# Nanobody mutations against a Thermococcus DUF835 protein

The target was a DUF835 domain-containing protein from Thermococcus.

Target sequence: MLFINSEDLLMGYSVFFSLPVVGLLRIGKMFKSFKEDNRVKVSLEPGGYLYPSLNLDPIFTLLKDRDILVIGRNAPLFEKYGIPALWISKVEKENTISPTDLVKLHYLAINSVTEDSVLILDGIEYLILENGFESVFKFLVHLKDHILMKKAIFIVVVDERALEKRHIFLLEREFERISPAY

Starting nanobody (VHH), numbered sequentially along the chain: QVQLQESGGGLVQAGESLRLSCAASGGTSSLKTMGWFRQAPGKEREFVASIFLLVGHTYAMDFVKGRFTISRDNSKNTLYLQMNSLKPEDTAVYYCAARKGPSINGRVEDFDYWGQGTQVTVSS

This is the structural model for those sequences.
């Protein structure tokens, strides 16, 4: 049985780079937040990242004062923290986006983020269910390219156990795996 | 260039209401969030309320909840603050502010554009 903690993260980092064995838990690039000039910064470059956990508490703890937009399935939970959120749902409300309307998702995302913003996309499994993996993958790559042009950070939340292994490999070619430092 | 102009301030008695307006002009399509701040004499500028313009999501400090309501009219590029049940401690210069990013958490240093302010004075 494999597991991760702070000591295992260091050993797991070494293990990932030297291991011939498939199936070991990948830890990904560590990231953390820090303050500079009364602004919260993250130790991530502008880019596309894969966050392979459904536990979003570390993201919000580390990024609580950052310029965050959430688009996803759990968006209503974030509103009370002062984090603007768009809900992926077939429910018709002002702050919702249909899971099949990838064009609107793209438009709202690129028109809502600026330099140093963090876009969090939660629930791509639902998007995949509604649109198929190929369509969602193309959407994610195109969105990433535009978010990078704005010098912002794009974090895709995934449940790896809900996706096929080949789909995870494709995502990892475009999105760097990360995990929080605490 | 984005310009913000407040109006609606004045002298009122405790318990009365005022409605502040902030007209935005210039490159307003770049704005994502607007808010109201206030500054009493000798004090630091403090956050009152903010709104994410795209969908109208709002955030306000506890000391004004139930009394102040922030809203916007995107067709007029105008931000509002409805202030009810005013108290002498609400006396301050009220500033309209705007920013290009989506966060509504109200940090002064994150806001890019500011109006000149409008004086609100509440007498007892």
């Amino acid at each position: 049985m494999l597991f991760i903690n702070s000591e295992d993260l260091l050993m797991g980092y070494s293990v990932f780079f030297s291991l011939p064995v498939v199936g070991l838990l990948r830890i990904g690039k560590m990231f953390k937040s820090f303050k500079e000039d009364n602004r919260v910064k993250v130790s991530l470059e502008p880019g596309g990242y894969l966050y392979p956990s459904l536990n979003l508490d570390p993201i919000f703890t580390l990024l609580k004062d950052r310029d965050i937009l959430v688009i996803g399935r759990n968006a209503p939970l974030f509103e009370k923290y002062g984090i603007p959120a768009l809900w992926i749902s077939k429910v018709e409300k002002e702050n919702t986006i249909s899971p099949t309307d990838l064009v609107k998702l793209h438009y709202l995302a690129i028109n809502s983020v600026t330099e140093d913003s963090v876009l969090i996309l939660d629930g791509i499994e639902y998007l995949i269910l509604e649109n198929g993996f190929e369509s969602v993958f193309k959407f994610l790559v195109h969105l990433k390219d535009h978010i990078l042009m704005k010098k912002a950070i794009f974090i895709v939340v995934v449940d790896e156990r809900a996706l096929e292994k080949r789909h995870i490999f494709l995502l990892e070619r475009e999105f760097e795996r990360i995990s929080p430092a605490y | 260039q984005v310009q913000l102009q407040e109006s609606g301030g004045g002298l009122v008695q405790a318990g009365e209401s005022l409605r502040l307006s902030c007209a935005a002009s210039g490159g307003t399509s770049s704005l994502k969030t607007m808010g109201w701040f206030r500054q009493a004499p000798g004090k630091e500028r403090e956050f009152v309320a903010s709104i994410f313009l795209l969908v109208g999501h709002t955030y306000a400090m506890d000391f004004v909840k139930g009394r102040f309501t922030i809203s916007r009219d995107n067709s007029k590029n105008t931000l509002y603050l409805q202030m009810n049940s005013l108290k002498p401690e609400d006396t301050a210069v009220y500033y309209c502010a705007a920013r290009k990013g989506p966060s509504i958490n109200g940090r002064v240093e994150d806001f890019d554009y500011w109006g000149q302010g409008t004086q609100v004075t509440v007498s007892s």

All structures and outcomes were computed rather than measured, with each effect judged by comparing the interface scores of predicted complexes.

## Round 1: G56I+Y59I+P102G

In CDR2, G56 grazed target E94 and Y59 rested on target G82, while P102 in CDR3 lay against target D67, L69 and S112. The triple mutant was far inferior by the score to the starting design, which remained the baseline. It could not be placed reliably on the target. Exchanging rigid proline for flexible glycine may have loosened CDR3, but the three effects were not separated.

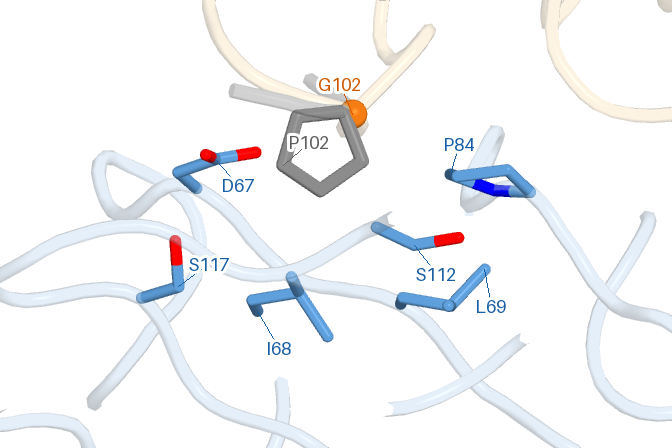
P102G near target D67, L69 and S112, with the old side chain in gray, the new in orange and target residues in blue. In every panel, a dashed line is a polar contact in that particular model; a bond that most other predictions lack is treated as absent in the text.

## Round 2: I104L

I104 in CDR3 leaned on G82, in a target loop. Leucine proved superior by the score and entered the baseline. Its backbone formed a hydrogen bond with that of target G82, and it also contacted target P84. Moving the side-chain branch one carbon outward probably let the backbones approach while preserving a hydrophobic contact.

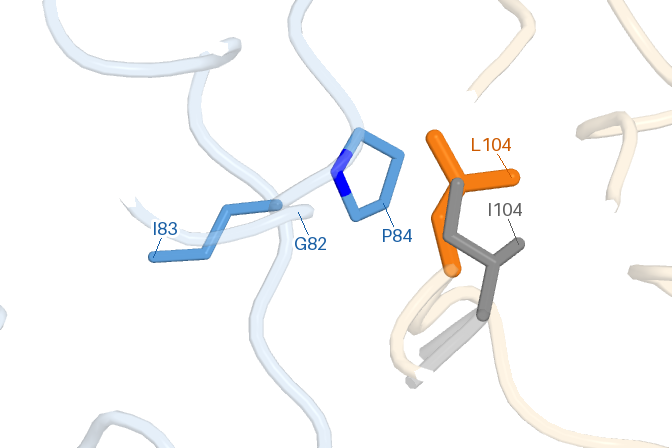
I104L beside target G82, I83 and P84.

## Round 3: K32R+L54P+R99Y

K32 in CDR1 touched target N111 and S112, L54 in CDR2 met target L108, and R99 in CDR3 formed a salt bridge with target D67. By the score, this variant was far inferior and was discarded. No dependable binding mode emerged. Tyrosine lacks the charge for the salt bridge and proline may have distorted CDR2, though neither was tested alone.

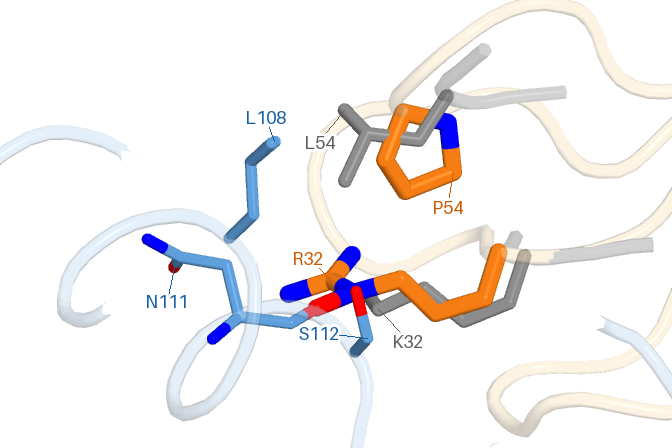
K32R and L54P with target L108, N111 and S112.

## Round 4: F52Y

F52 in CDR2 covered target L69, P84 and S112. Tyrosine was inferior by the score, so phenylalanine stayed. Y52 made a hydrogen bond to target S112 but left L69 and P84. Binder V55 also lost target L86, and binder H57 lost its hydrogen bond to the backbone of target A85. Accommodating the hydroxyl apparently drew CDR2 away from a nonpolar patch.

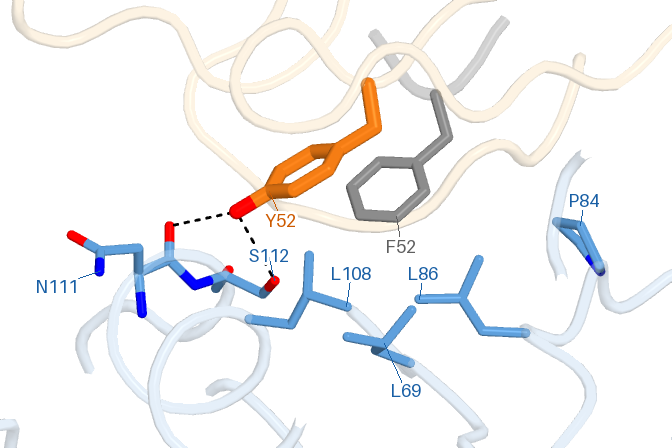
F52Y among target L69, P84, L86 and S112.

## Round 5: K32T+L104N+D110E

Binder K32 contacted target N111 and S112, L104 held target G82 and P84, and D110 in CDR3 only brushed target D65. The combination was rejected as far inferior by the score. Its placement was uncertain, leaving no contacts to interpret. A shorter residue at 32 and a polar one at 104 could both have reduced packing.

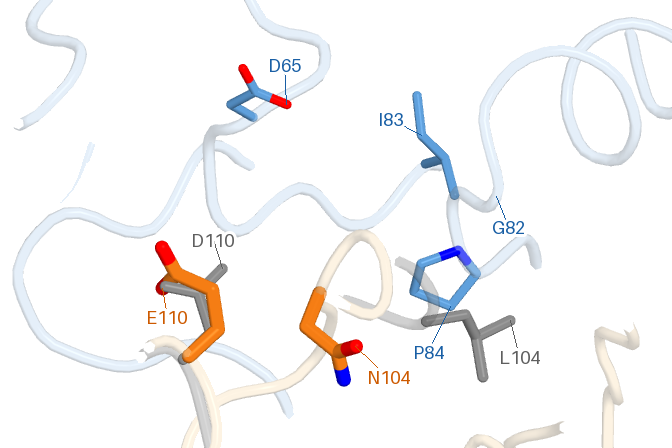
L104N and D110E near target D65, G82 and P84, with the variant superimposed on the earlier design's pose.

## Round 6: K100V+G101R+S103H

Within CDR3, K100 skimmed target T114, G101 lightly met target D67 and T114, and S103 gave a backbone hydrogen bond to target D67. The score rated the mutant far inferior, and the baseline stood. The prediction settled on no trustworthy complex. Two much larger side chains may have crowded the loop's approach.

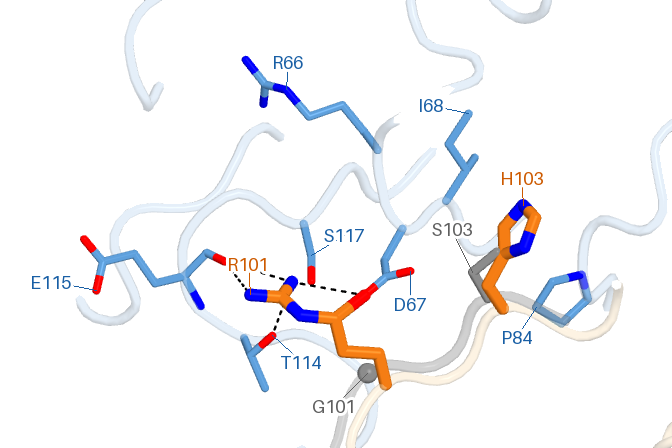
S103H and G101R around target D67, P84 and T114.

## Round 7: G101Y

Binder G101, in marginal contact with target D67 and T114, was now mutated alone. Tyrosine was far inferior by the score and was dropped. The nanobody no longer had a well-defined position. The ring may not have fitted, or the loop may have needed glycine's backbone freedom.

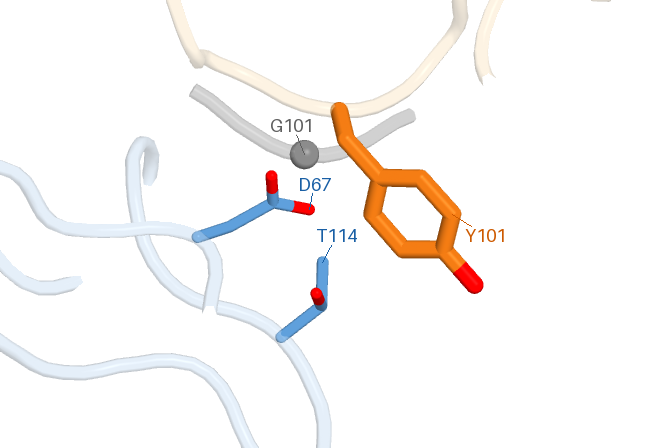
G101Y with target D67 and T114.

## Round 8: G101S

Serine next replaced the same glycine at the fringe of target D67 and T114. This too was far inferior by the score, and G101 remained. Again no reliable complex was predicted. Since even a small side chain failed, CDR3 probably relied on a backbone conformation that glycine adopts most easily.

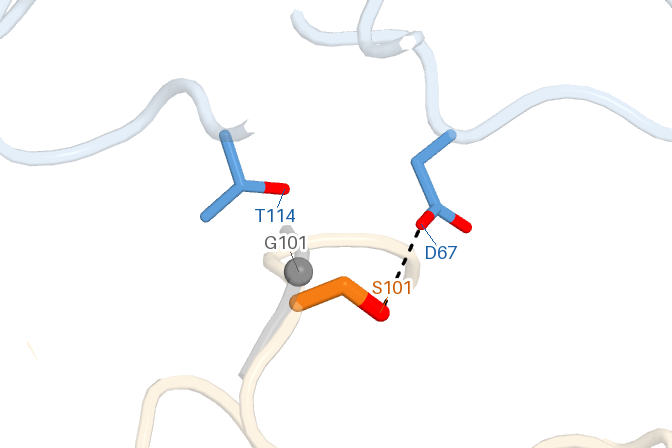
G101S next to target D67 and T114.

## Round 9: F52R+P102E+L104F

Binder F52 touched target L69, P84 and S112, P102 met target D67, L69 and S112, and L104 engaged target G82 and P84. The result, far inferior by the score, was not kept. Its orientation on the target was unresolved. Charges beside nonpolar target L69, or repulsion between the new glutamate and target D67, were plausible causes.

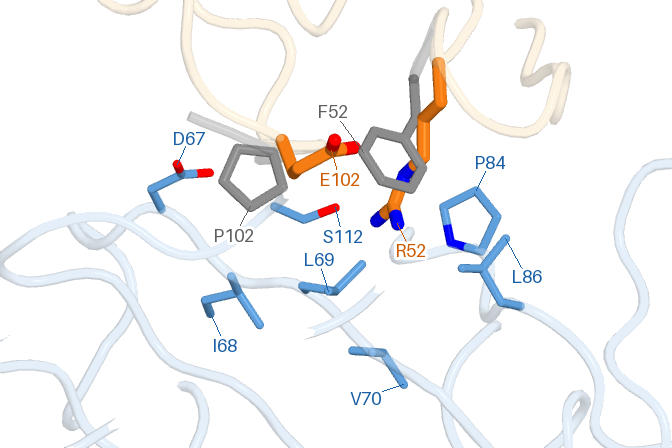
P102E and F52R amid target D67, L69, P84 and S112.

## Round 10: Y59K+R99K+L104F

Binder Y59 rested on target G82, R99 paired with target D67, and L104 contacted target P84 and shared a backbone hydrogen bond with G82. Together the mutations were inferior by the score, and none was retained. Both lysines kept their predecessors' contacts. F104 still touched target G82 and P84 but lacked the hydrogen bond, and binder S103 lost its bond to target D67. The larger ring may have displaced the CDR3 backbone, although its effect was not isolated.

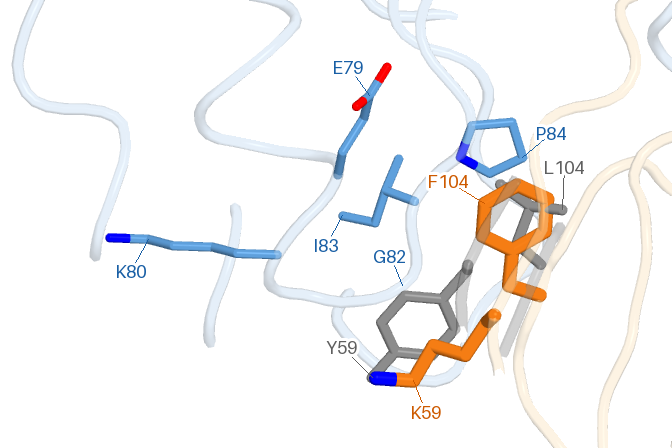
L104F and Y59K near target E79, G82 and P84.

## Round 11: S103V

Binder S103 sat against target D67 and hydrogen-bonded to it through the backbone. With valine, the design was far inferior by the score and was set aside. No credible arrangement was found. Valine branches close to the main chain, which may have disfavored the local shape of CDR3.

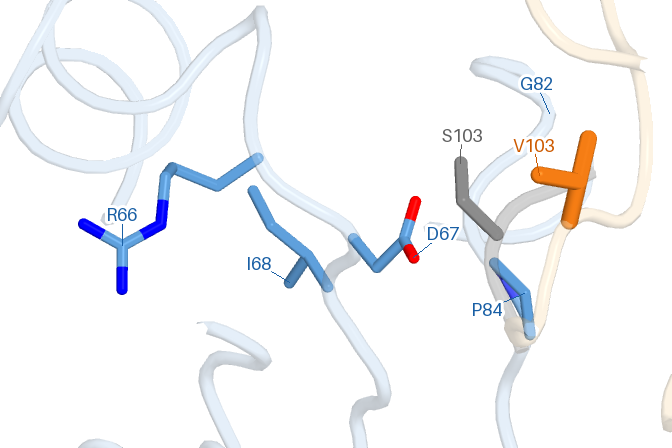
S103V beside target D67, I68 and P84.

## Round 12: S103I+L104R+N105R

Along CDR3, S103 engaged target D67, L104 held target G82 and P84, and N105 grazed target K64, D65 and G82. The baseline survived, as the mutant was far inferior by the score. Its contacts could not be assigned with confidence. Isoleucine repeated valine's branching at 103 and arginine replaced a useful leucine, so either might have contributed.

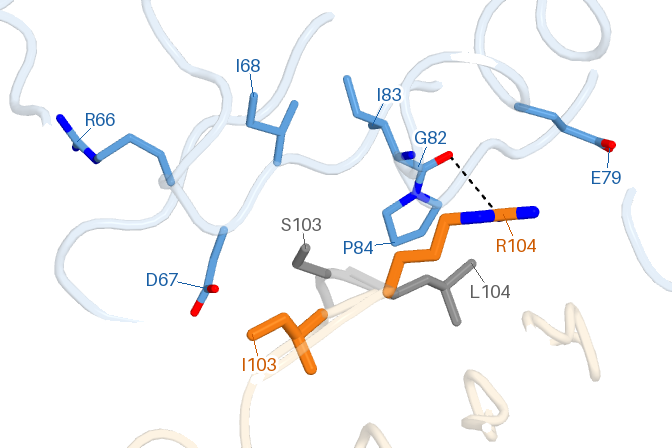
L104R and S103I with target D67, E79, G82 and P84.

## Round 13: N105H

Binder N105 made only glancing contact with target K64, D65 and G82. Histidine was about equivalent by the score and was not adopted. It stayed peripheral, near target K64 and G82. Binder H57 gained a hydrogen bond to target N95 but lost P84, and binder K32 lost target N111. These changes may have offset one another.

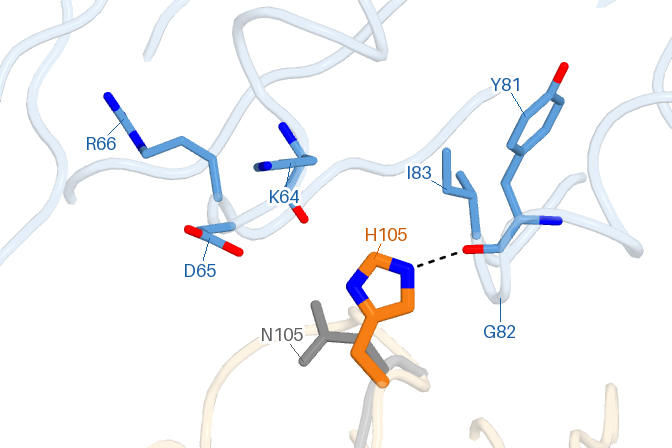
N105H near target K64, D65 and G82.

## Round 14: F52H

Binder F52 still spanned target L69, P84 and S112. Histidine came out inferior by the score, leaving the baseline intact. The nanobody shifted, with H52 touching target L108 and hydrogen-bonding to S112. Binder L54 gained target Y107 and N111, V55 traded target L86 for L108, and H57 lost target P84 and its bond to A85. As with tyrosine, a polar ring seemed to favor the target helix at the expense of the strand contacts.

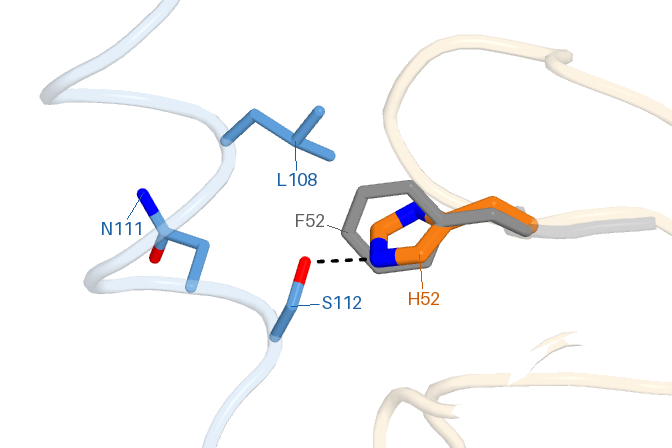
F52H with target L108, N111 and S112, the old binder superimposed on the new pose.

## Round 15: K32R+F52V+S103K

Binder K32 lay against target N111 and S112, F52 covered target L69, P84 and S112, and S103 bonded to target D67. This combination was far superior by the score and became the baseline.

R32 hydrogen-bonded to the backbone of target N111 and extended its contacts to T114, despite the like charge of target K150 nearby. V52 kept only target P84, which K103 merely brushed. Binder V55 gained target L69, H57 gained target N95, and L54 moved from target L108 to N111. Binder Y59 left target G82, and framework R72 lost its salt bridge to target E94.

Arginine may have anchored CDR1 at the end of the target helix, while the small, nonpolar valine may have let CDR2 settle closer. No single mutation could be credited.

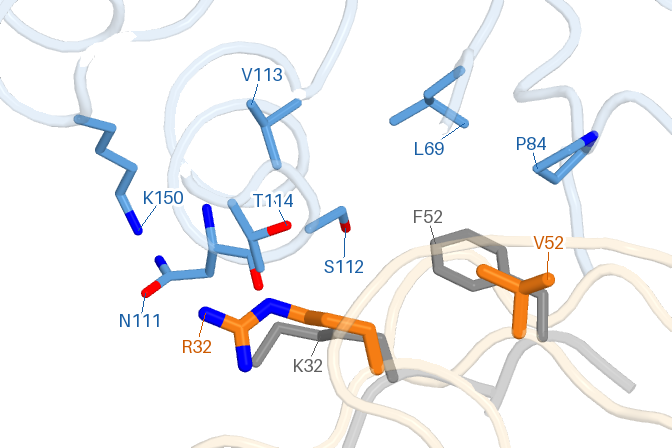
K32R and F52V among target P84, N111, S112, T114 and K150.

## Round 16: G56K

G56 in CDR2 lay just within reach of target E94 and N95. The score was essentially unchanged with lysine, so glycine was kept. K56 rested against target E94 without forming a salt bridge. A flexible side chain meeting a target loop probably added little.

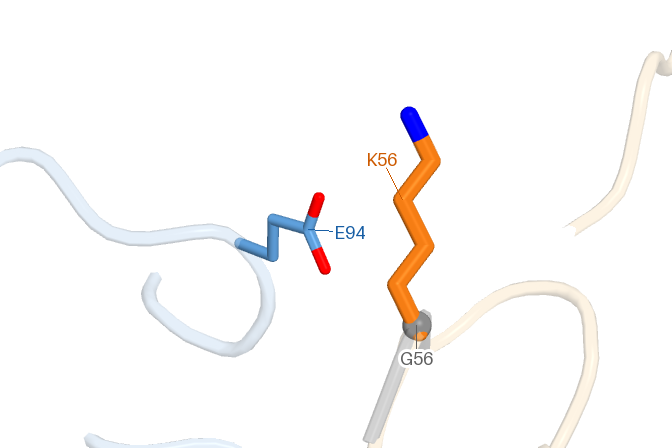
G56K beside target E94.

## Round 17: L54R

Binder L54 leaned on N111 in the target helix. Arginine was far inferior by the score and was not carried forward. R54 hydrogen-bonded to the backbone of target N111, while binder R32 lost its packing against that residue. The two arginines may have repelled each other while competing for one site.

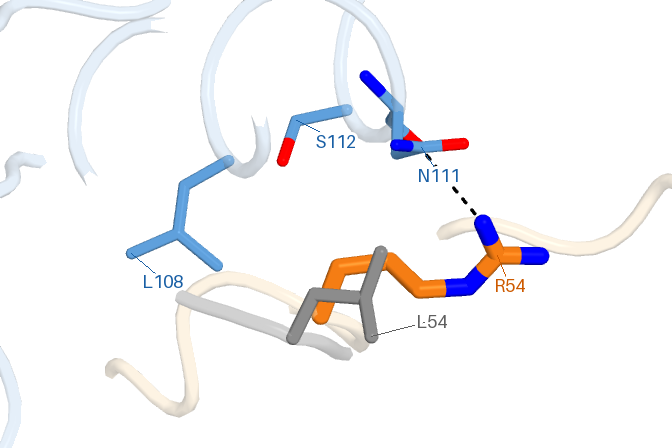
L54R with target L108, N111 and S112.

## The resulting design

The best design was the round 15 variant, K32R+F52V+S103K+I104L. It was far superior to the start by the score, and its interface was predicted with confidence.

Final sequence: QVQLQESGGGLVQAGESLRLSCAASGGTSSLRTMGWFRQAPGKEREFVASIVLLVGHTYAMDFVKGRFTISRDNSKNTLYLQMNSLKPEDTAVYYCAARKGPKLNGRVEDFDYWGQGTQVTVSS

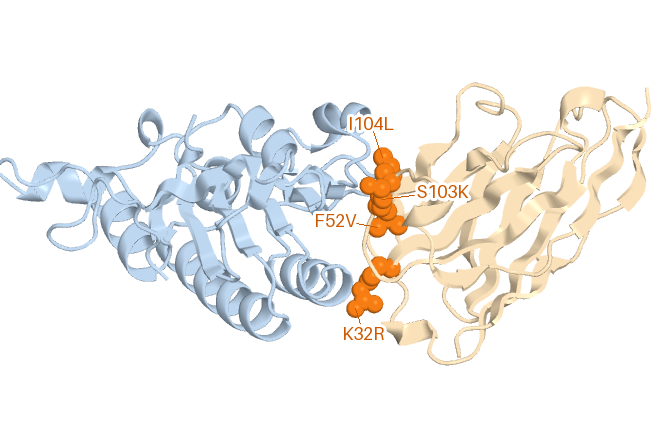
The final complex, with the target in pale blue, the binder in pale orange and the side chains that differ from the start as orange spheres.

## What the predictions favored

The predictions favored nonpolar side chains over target L69, P84 and L86, supplied by binder V52, V55 and L104. Leucine at 104 was the only mutation shown to help alone. Hydrogen bonds to the target backbone surrounded this patch, from binder L104 to G82, H57 to A85 and R32 to N111. Binder R99 offered target D67 a positive charge, with P102 alongside, while L54 met the target helix and Y59 touched target E79. R32, V52 and K103 were favored only as a set.

The predictions disfavored polar rings at binder position 52, arginine at 54 alongside R32, valine at 103, and every tested replacement of G101. A new hydrogen bond did not compensate for lost packing at 52 or 54, and glycine at 101 was worth keeping even though it hardly contacted the target.